# An antibody against pyridoxine/pyridoxamine 5'-phosphate oxidase

Let's begin with a phenylalanine. It sits in a loop of our target, beside an arginine, and both chains of our antibody close around it. The target is pyridoxine/pyridoxamine 5'-phosphate oxidase from the Terrabacteria group, and the binder is an antibody Fv.

Here is the target: MLHVFYFTTNRSSMRVKQYINNTKACIYFCDKRFFRGVMLKGTMEVLQDNNSKEMIWQEGDTMYYSKGAIDPDYCVLKFTAESGRFYSNFKSEDLDC

And here is the starting binder: VH: EVKLEESGGGLVQPGGSMKLSCATSGFILGLFDIDWVRQSPEKGLEWVAEIASQNFFGATYYAESVKGRFTISRDDSKRRVYLQMNTLRAEDTGIYYCTGTRWYYGLLLYWGQGTLVTVSA VL: DVVMTQTPLSLPVSLGNQASISCRSSQSLLDDDGNNRLHWYLQKPGQSPKLLIYKASNRYSGVPDRFSGSGSGTDFTLKISRVEAEDLGVYFCSQTYLAPFTFGSGTKLEIK

Backbone model:
Amino acid sequence: MLHVFYFTTNRSSMRVKQYINNTKACIYFCDKRFFRGVMLKGTMEVLQDNNSKEMIWQEGDTMYYSKGAIDPDYCVLKFTAESGRFYSNFKSEDLDC
Amino acid sequence: EVKLEESGGGLVQPGGSMKLSCATSGFILGLFDIDWVRQSPEKGLEWVAEIASQNFFGATYYAESVKGRFTISRDDSKRRVYLQMNTLRAEDTGIYYCTGTRWYYGLLLYWGQGTLVTVSA
Amino acid sequence: DVVMTQTPLSLPVSLGNQASISCRSSQSLLDDDGNNRLHWYLQKPGQSPKLLIYKASNRYSGVPDRFSGSGSGTDFTLKISRVEAEDLGVYFCSQTYLAPFTFGSGTKLEIK
Repeated sequence: MLHVFYFTTNRSSMRVKQYINNTKACIYFCDKRFFRGVMLKGTMEVLQDNNSKEMIWQEGDTMYYSKGAIDPDYCVLKFTAESGRFYSNFKSEDLDC
Repeated sequence: EVKLEESGGGLVQPGGSMKLSCATSGFILGLFDIDWVRQSPEKGLEWVAEIASQNFFGATYYAESVKGRFTISRDDSKRRVYLQMNTLRAEDTGIYYCTGTRWYYGLLLYWGQGTLVTVSA
Repeated sequence: DVVMTQTPLSLPVSLGNQASISCRSSQSLLDDDGNNRLHWYLQKPGQSPKLLIYKASNRYSGVPDRFSGSGSGTDFTLKISRVEAEDLGVYFCSQTYLAPFTFGSGTKLEIK
């Protein structure tokens, strides 16, 4: 199991600029279809190299980035988790990453 | 190019076991939720199971009709997802599709071509 | 479980004419983000399902503009403005609002 997580986001957004200046982060994923969520604390890094961006890219992402993997707003975030908590329908569990 | 290819189907007697495999390419499997959906003339399309992406630590979920009998698993280093089917019944007969996408798309986007499972005495 | 009711089950149509398919859900599919988690697929003979419309009204990449989806909440419609021979097959609606994900029984589009 990897404790490193990858996300896509807009490069021009205010949130990306904040990550460049401060790598500490707490993030939360929620999926109401299964009543599940994950909270993570760790370090966020913006990946700007084309190899990382192309590695993450898949063709369905054109629903969000019409110019493809070279879309100037396409940006990959790498999150390295230090600790976390998994929530699933009346239960929670601490995670050591 | 995203590709999903199922294999392992065939004829099996009731009470028997079978393991399906889904070979994947063209994407990083660890970032995808992967589901099995089956299709029969009698019941149409029926969701069977999901194994979540790394974002949810590969958590597994099952339709009530298969819970306790089927086990979904993933091997991201081999780019494969599996469905172990035990205690098979006639109503498990159908074409089994491997399908998936990024967890946040919230739909079943990419589908394989399916593998036929026939459970008959 | 969310029950998906699809009508008609069989839809004979002359080439060039309009086709309309209805899908109703047993509960609202409108999520907190304002998205209807209802999708339309076409399964051509001998093939797996292919996505046509996602989130009720959005055409997937490569889908011709003669396909349109509409509706919200519990009532949804797929329309084909001018049916072509390549449109023949079985159409399914599907919900991903809540697991277990469920599908309509299908509408077979066939030449009259």

The structures are modeled, so read every effect on binding as computed rather than measured. A script makes each design by changing the best one so far, which I call the parent. Binder residues are marked heavy or light, and all others belong to the target. Numbering runs sequentially along each chain shown.

## Around the phenylalanine loop

Our first design combines heavy A52E, in CDR-H2, with light F101I, in CDR-L3. The alanine only grazes target R36, while the phenylalanine rests against R33 and F34, the residue we began with. Carrying both changes, the binder forms a weaker predicted interaction than the parent's. No reliable pose emerges, so I can only suggest that glutamate is crowded here, or that isoleucine covers the loop less well than a flat ring. We keep the parent.

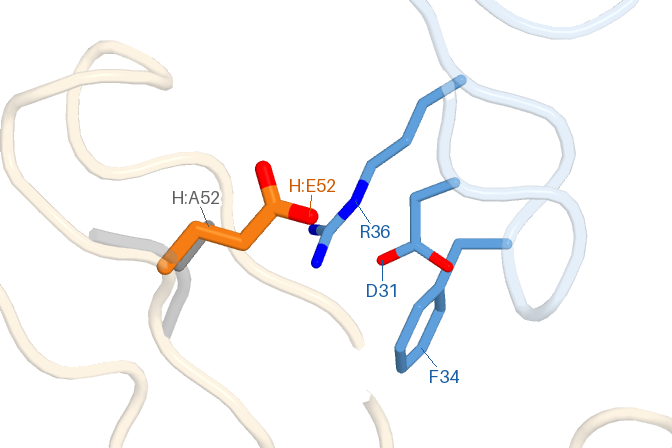
Heavy A52E, laid onto the parent's pose near target D31, F34 and R36, with the old side chain gray, the new one orange and target residues blue. Throughout, dashed lines are the polar contacts of just the one model drawn; only those that persist from model to model count as bonds in the text.

Next come heavy F32M and light A99K. The CDR-H1 phenylalanine leans on Q58, and the CDR-L3 alanine touches F34 and shares a backbone hydrogen bond with R33. So changed, the binder is predicted to bind less readily. Its placement is uncertain, but a lysine beside the positive R33 and R36 could well be repelled.

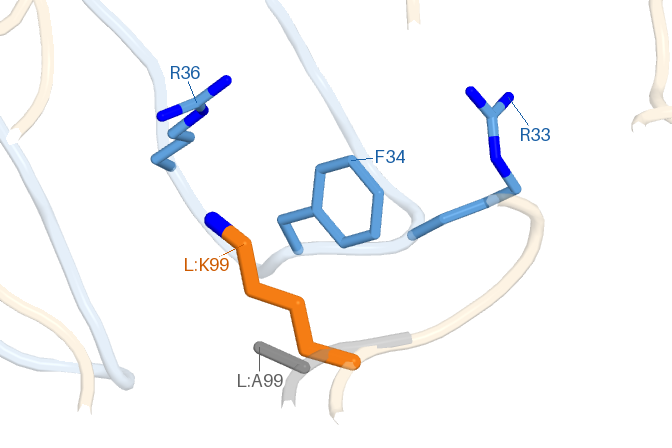
Light A99K beside target R33, F34 and R36.

## The helix around M63

Now take heavy A52L/Y105K. The alanine lies at the edge of R36. The CDR-H3 tyrosine lies along G60, D61, M63 and Y64, hydrogen bonding to Q58, D61 and the helix backbone. By the model's reckoning, this variant is a weaker binder than the parent, with no dependable pose. Lysine might pair with D61, but probably cannot replace the ring's packing. Alternatively, heavy position 52 may have little room, since both larger residues appear in losing designs.

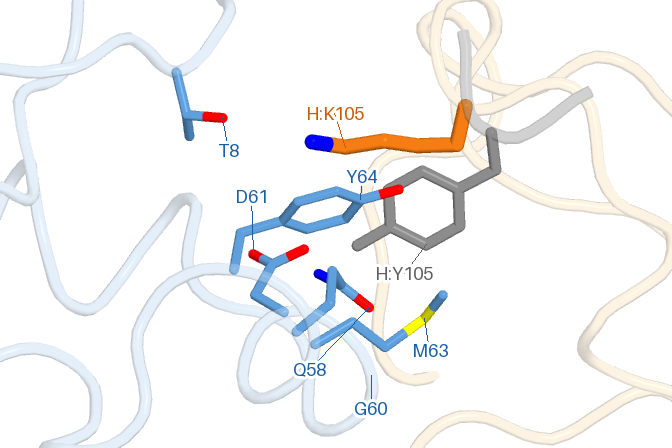
Heavy Y105K among target Q58, G60, D61, M63 and Y64.

Light Y54E replaces a framework tyrosine that sits against M63. This variant's predicted binding underperforms the parent's. We have no trustworthy new contacts, but the change stands alone, and I infer that methionine's greasy side chain prefers an aromatic neighbor to a charged one.

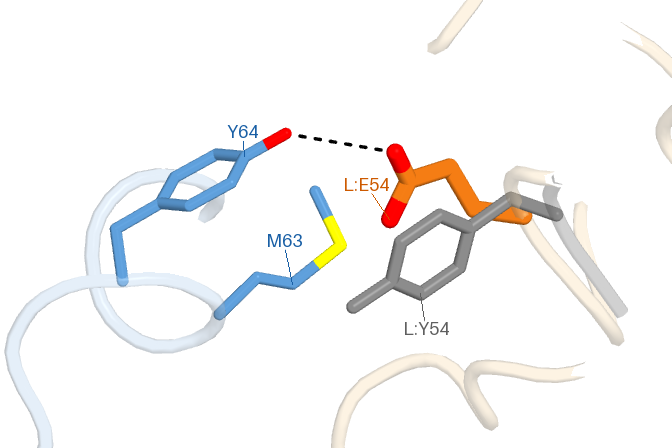
Light Y54E next to target M63 and Y64.

Heavy L31R/R102Q alters two loops. The CDR-H1 leucine touches Y6. The CDR-H3 arginine forms a salt bridge with D61, lies against Q58 and hydrogen bonds to the backbone of I56. With this pair, the modeled interaction is weaker than the parent's, and the pose is unresolved. Glutamine cannot make the salt bridge, though trading leucine for a charge may also cost something.

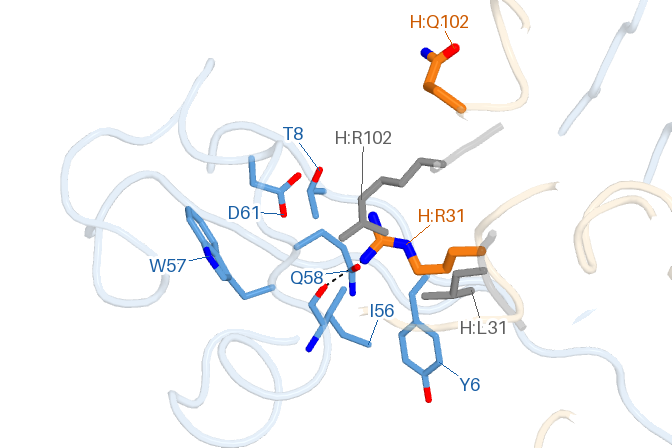
Heavy L31R/R102Q with target Y6, I56, Q58 and D61.

## The CDR3 loops

Light T96S removes a methyl group from a CDR-L3 residue that just brushes R33. The binder is now expected to bind more readily. Serine is equally marginal to R33, so the local contact does not explain the gain. Elsewhere, heavy F57 picks up F86, heavy W103 and heavy Y104 reach M14, and heavy Y110 stops packing against Q58, which may reflect a small shift in how the antibody sits. This becomes the parent.

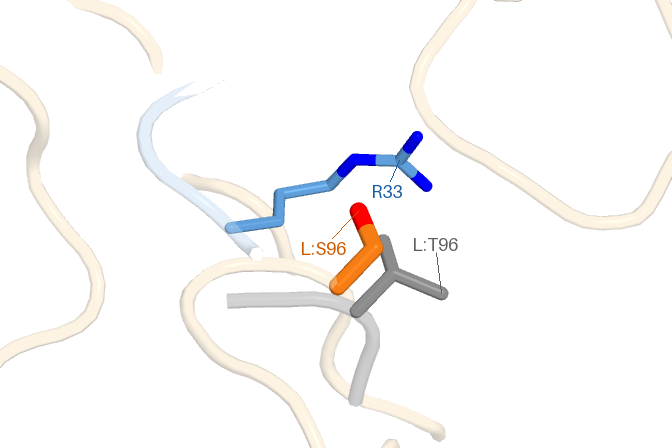
Light T96S near target R33.

Onto that we add heavy Q54K/Y104W. The CDR-H2 glutamine skims H3, V4 and F5. The CDR-H3 tyrosine touches M14 and hydrogen bonds to T8 and, through its own backbone, to S12 and S13. The model reckons this variant a stronger binder than the parent.

The lysine hardly meets F5, but the tryptophan takes a different partner, lying against Y64 and bonding to it through its backbone. Neighboring heavy W103 gains contact with C30, D31 and R33. Heavy D33 loses its salt bridge to R33 but also escapes the like charge of D31, and heavy N55 leaves F5. A rearranged CDR-H3 seems a plausible cause, although we cannot separate the changes. Both carry forward.

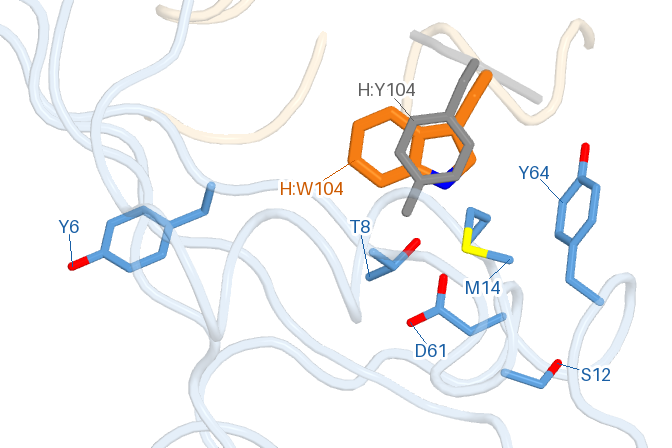
Heavy Y104W with target T8, S12, M14 and Y64.

## The strand face and D61

Consider heavy F57Y with light Y97H. The CDR-H2 phenylalanine nestles among F5, V38, F86 and L95, while the CDR-L3 tyrosine scarcely reaches R33. Predicted binding falls far short of the parent's, and no convincing pose appears. That patch is nonpolar, so an added hydroxyl might be buried without a partner. The histidine could share the blame.

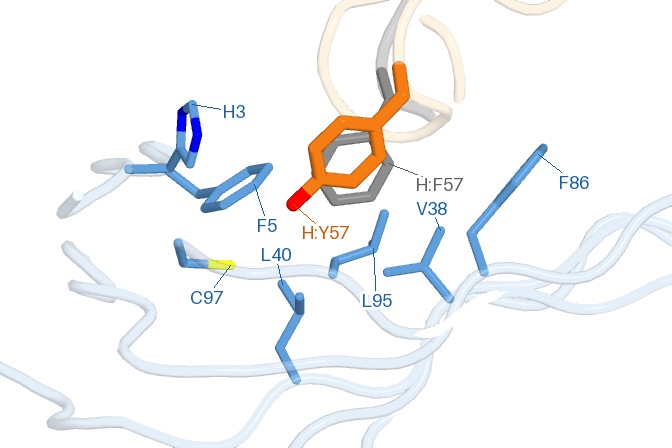
Heavy F57Y among target F5, V38, F86 and L95.

In heavy F27W/R102S, the CDR-H1 phenylalanine being replaced only grazes Q58, whereas the arginine engages I56, Q58 and D61. Carrying these changes, the binder forms a far weaker computed interaction than the parent's. The model cannot place it securely. Serine lacks arginine's reach and charge, and the bulkier tryptophan might also disturb its own loop.

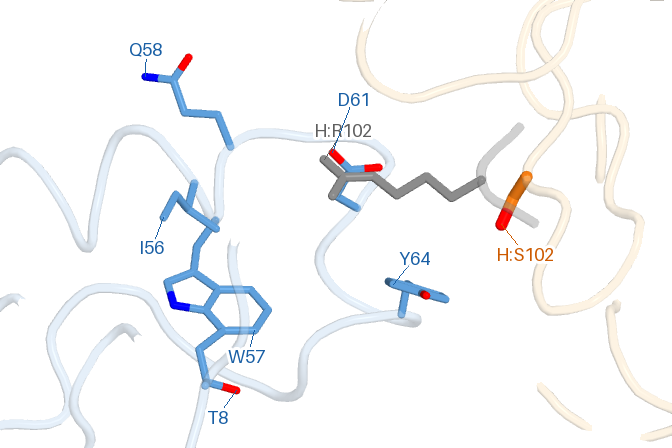
Heavy R102S facing target I56, Q58 and D61.

## CDR-L2 and CDR-H2

Heavy K54R and light S61T are both conservative changes. The lysine is at the fringe of F5, and the CDR-L2 serine at the fringe of E59 and T62. The binder is predicted to bind about as before. Arginine remains peripheral, and threonine gains a hydrogen bond to T62. Perhaps that bond merely replaces one to water. The parent stays.

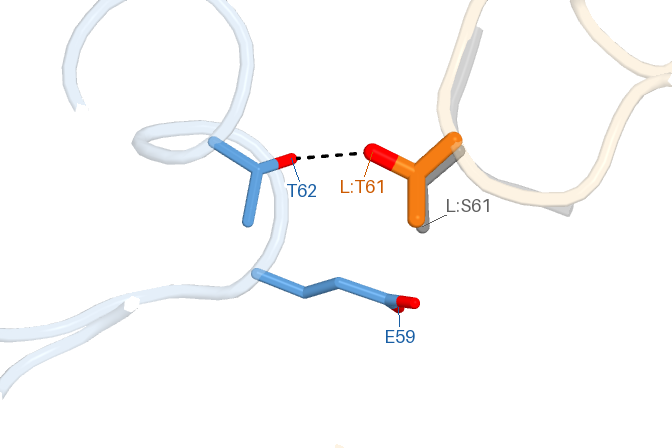
Light S61T beside target E59 and T62.

Next door, light Y60N replaces a tyrosine that covers G60 and M63. By the model's reckoning, this is a far weaker binder than the parent. Asparagine hardly reaches M63. Heavy L109 comes into contact with that methionine, and heavy D33 again approaches the like charge of D31. As at light position 54, the helix seems to favor a broad ring over a smaller polar group.

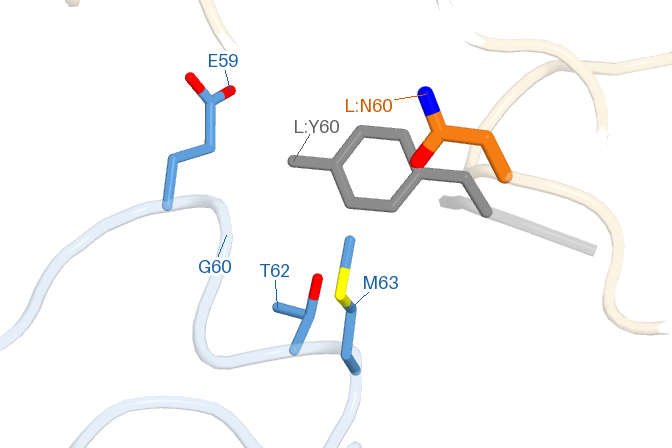
Light Y60N against target G60 and M63.

Now pair heavy F57M with light K55L. The phenylalanine occupies the nonpolar strand patch, and the CDR-L2 lysine makes only glancing contact with Y64. This variant's modeled binding underperforms the parent's by a wide margin, leaving no clear pose. Flexible methionine may fill the patch less well than a rigid ring, but losing the lysine could matter as much.

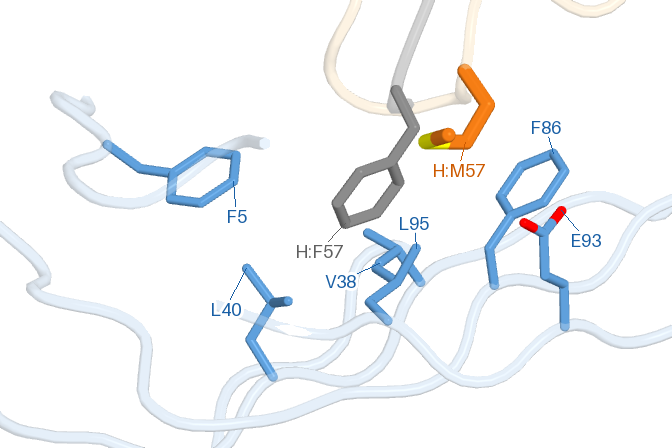
Heavy F57M among target F5, V38, F86 and L95.

Light K55V changes that same lysine near Y64, this time alone. With it, the predicted interaction is far weaker than the parent's, and the binder has no settled position. So slight a contact does not explain the loss. The lysine may support nearby loops or the local charge balance, in a way that neither valine nor leucine can. Notice that this also weakens the case against heavy F57M.

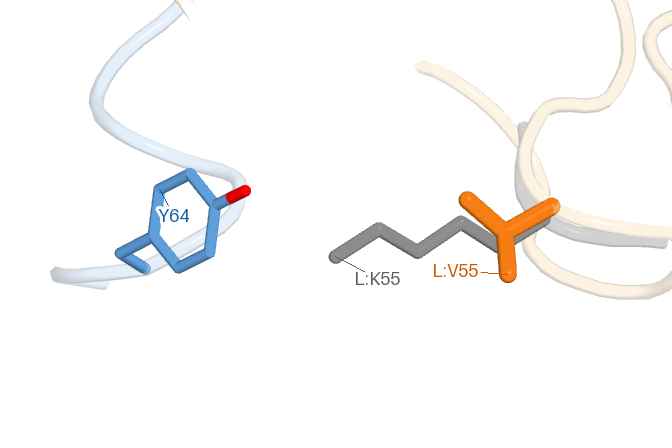
Light K55V near target Y64.

## CDR-H3 along the helix

Heavy I28Y/R102I replaces the CDR-H1 isoleucine resting on M55 and the arginine that meets I56, Q58 and D61. The binder is now expected to bind far less readily. There is no firm pose to inspect, but isoleucine's side chain offers neither a salt bridge nor a hydrogen bond, and tyrosine may fit poorly against M55.

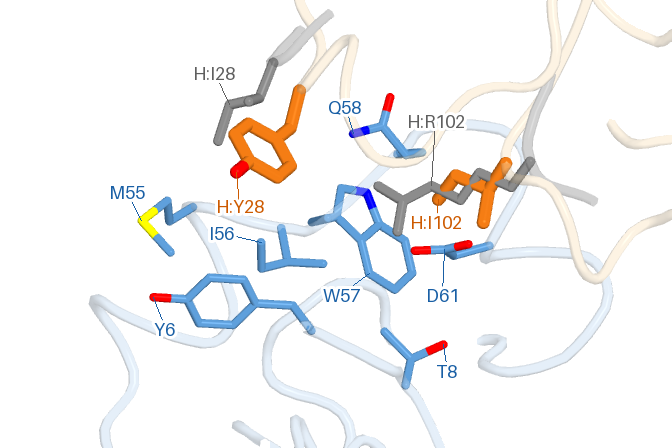
Heavy I28Y/R102I with target M55, I56, Q58 and D61.

Then we have heavy L107F with light R37M. The CDR-H3 leucine only brushes R33 and M63, and the CDR-L1 arginine has no consistent target contact. The model rates this variant a stronger binder than the parent. Phenylalanine now presses against M63, while the new methionine still makes no steady contact. Heavy R102 gives up its packing against I56, and heavy Y105 against D61, though both keep hydrogen bonds there. Another ring around M63 is an attractive explanation, but removing a positive charge may help indirectly. Both changes enter the parent.

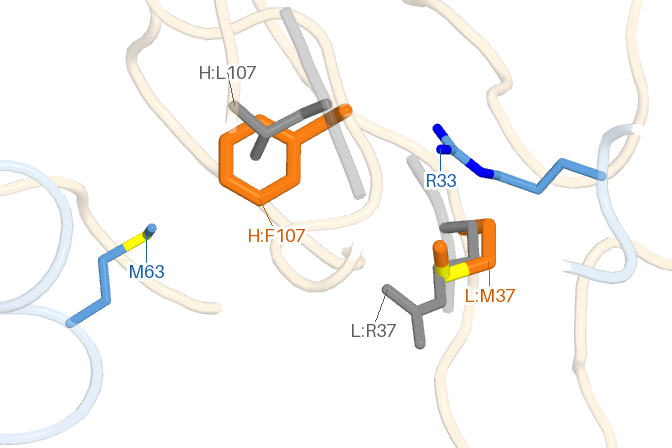
Heavy L107F and light R37M with target R33 and M63.

Heavy E50L/R102L puts leucine in place of two charged residues. The CDR-H2 glutamate touches F34 and pairs with R36, and the arginine pairs with D61. Computed binding drops far below the parent's, without a credible pose. The likely reason is that leucine leaves those target charges without their former partners, though we cannot say which matters more.

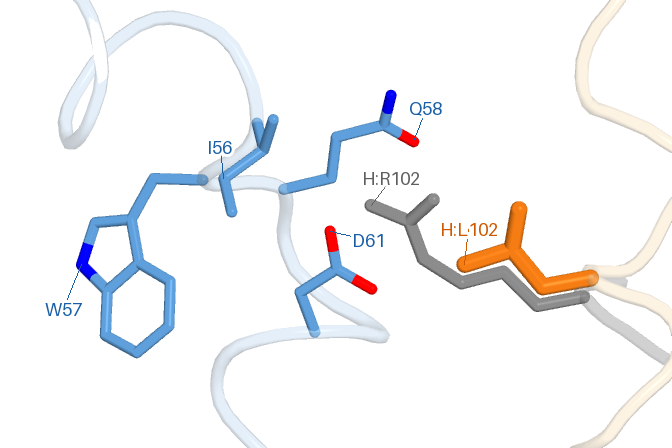
Heavy R102L facing target I56, W57, Q58 and D61.

Heavy R102E/L109T reverses the charge facing D61 and replaces a CDR-H3 leucine that skims G60. Carrying these, the binder forms a far weaker predicted interaction than the parent's. Its placement is again unreliable. Glutamate would probably repel D61, and threonine's share is unknown. Neither change is kept.

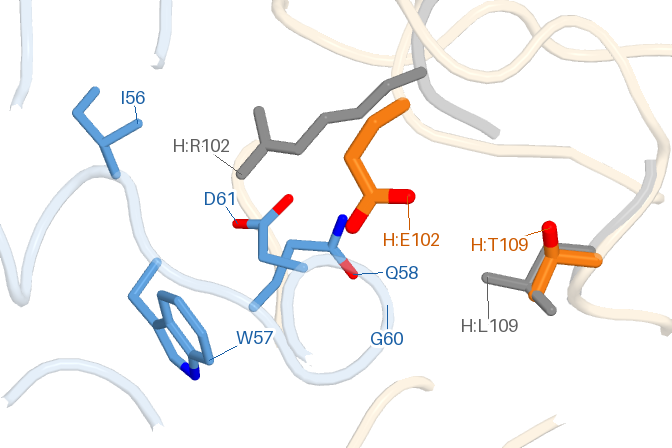
Heavy R102E/L109T, laid onto the parent's pose near target I56, Q58, G60 and D61.

## The whole interface

The best design carries heavy Q54K/Y104W/L107F and light R37M/T96S. It is predicted to bind far better than the start, with moderate confidence in the modeled interface.

Here is its sequence: VH: EVKLEESGGGLVQPGGSMKLSCATSGFILGLFDIDWVRQSPEKGLEWVAEIASKNFFGATYYAESVKGRFTISRDDSKRRVYLQMNTLRAEDTGIYYCTGTRWWYGFLLYWGQGTLVTVSA VL: DVVMTQTPLSLPVSLGNQASISCRSSQSLLDDDGNNMLHWYLQKPGQSPKLLIYKASNRYSGVPDRFSGSGSGTDFTLKISRVEAEDLGVYFCSQSYLAPFTFGSGTKLEIK

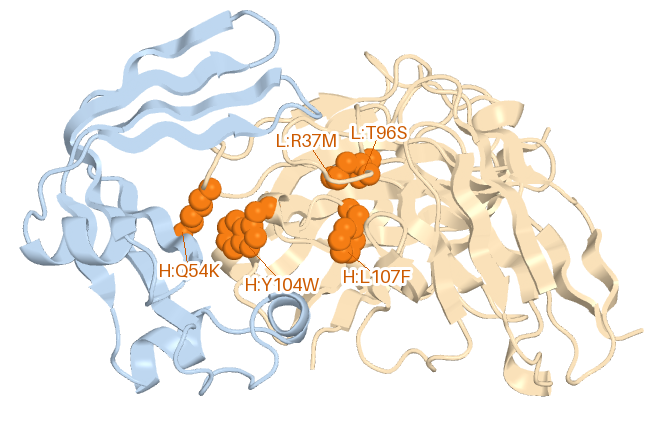
The final complex, with the target pale blue, the binder pale orange and side chains that differ from the start as orange spheres.

So what does this target want? Around M63, the predictions favor aromatic rings: light Y54, light Y60, heavy Y105 and heavy F107, with heavy W104 beside Y64. The evidence is cleanest for the light tyrosines, each changed alone.

On the strands, the favored design places heavy F56, heavy F57 and heavy W103 against a largely nonpolar surface. Our opening phenylalanine, F34, is enclosed by heavy W47, heavy Y61 and light F101, while the small light A99 bonds to the loop's backbone.

The predictions also favor matched charges: heavy R102 with D61, heavy D33 and heavy E50 with R36, and light D32 with K32. Every design lacking heavy R102 fares worse, although each carries a second change.

Finally, they argue against trading interface rings for polar or charged groups, removing salt bridges and, more tentatively, enlarging heavy A52. And they favor serine at light position 96 and lysine at light position 55, so avoid assuming that a residue with little target contact makes little difference.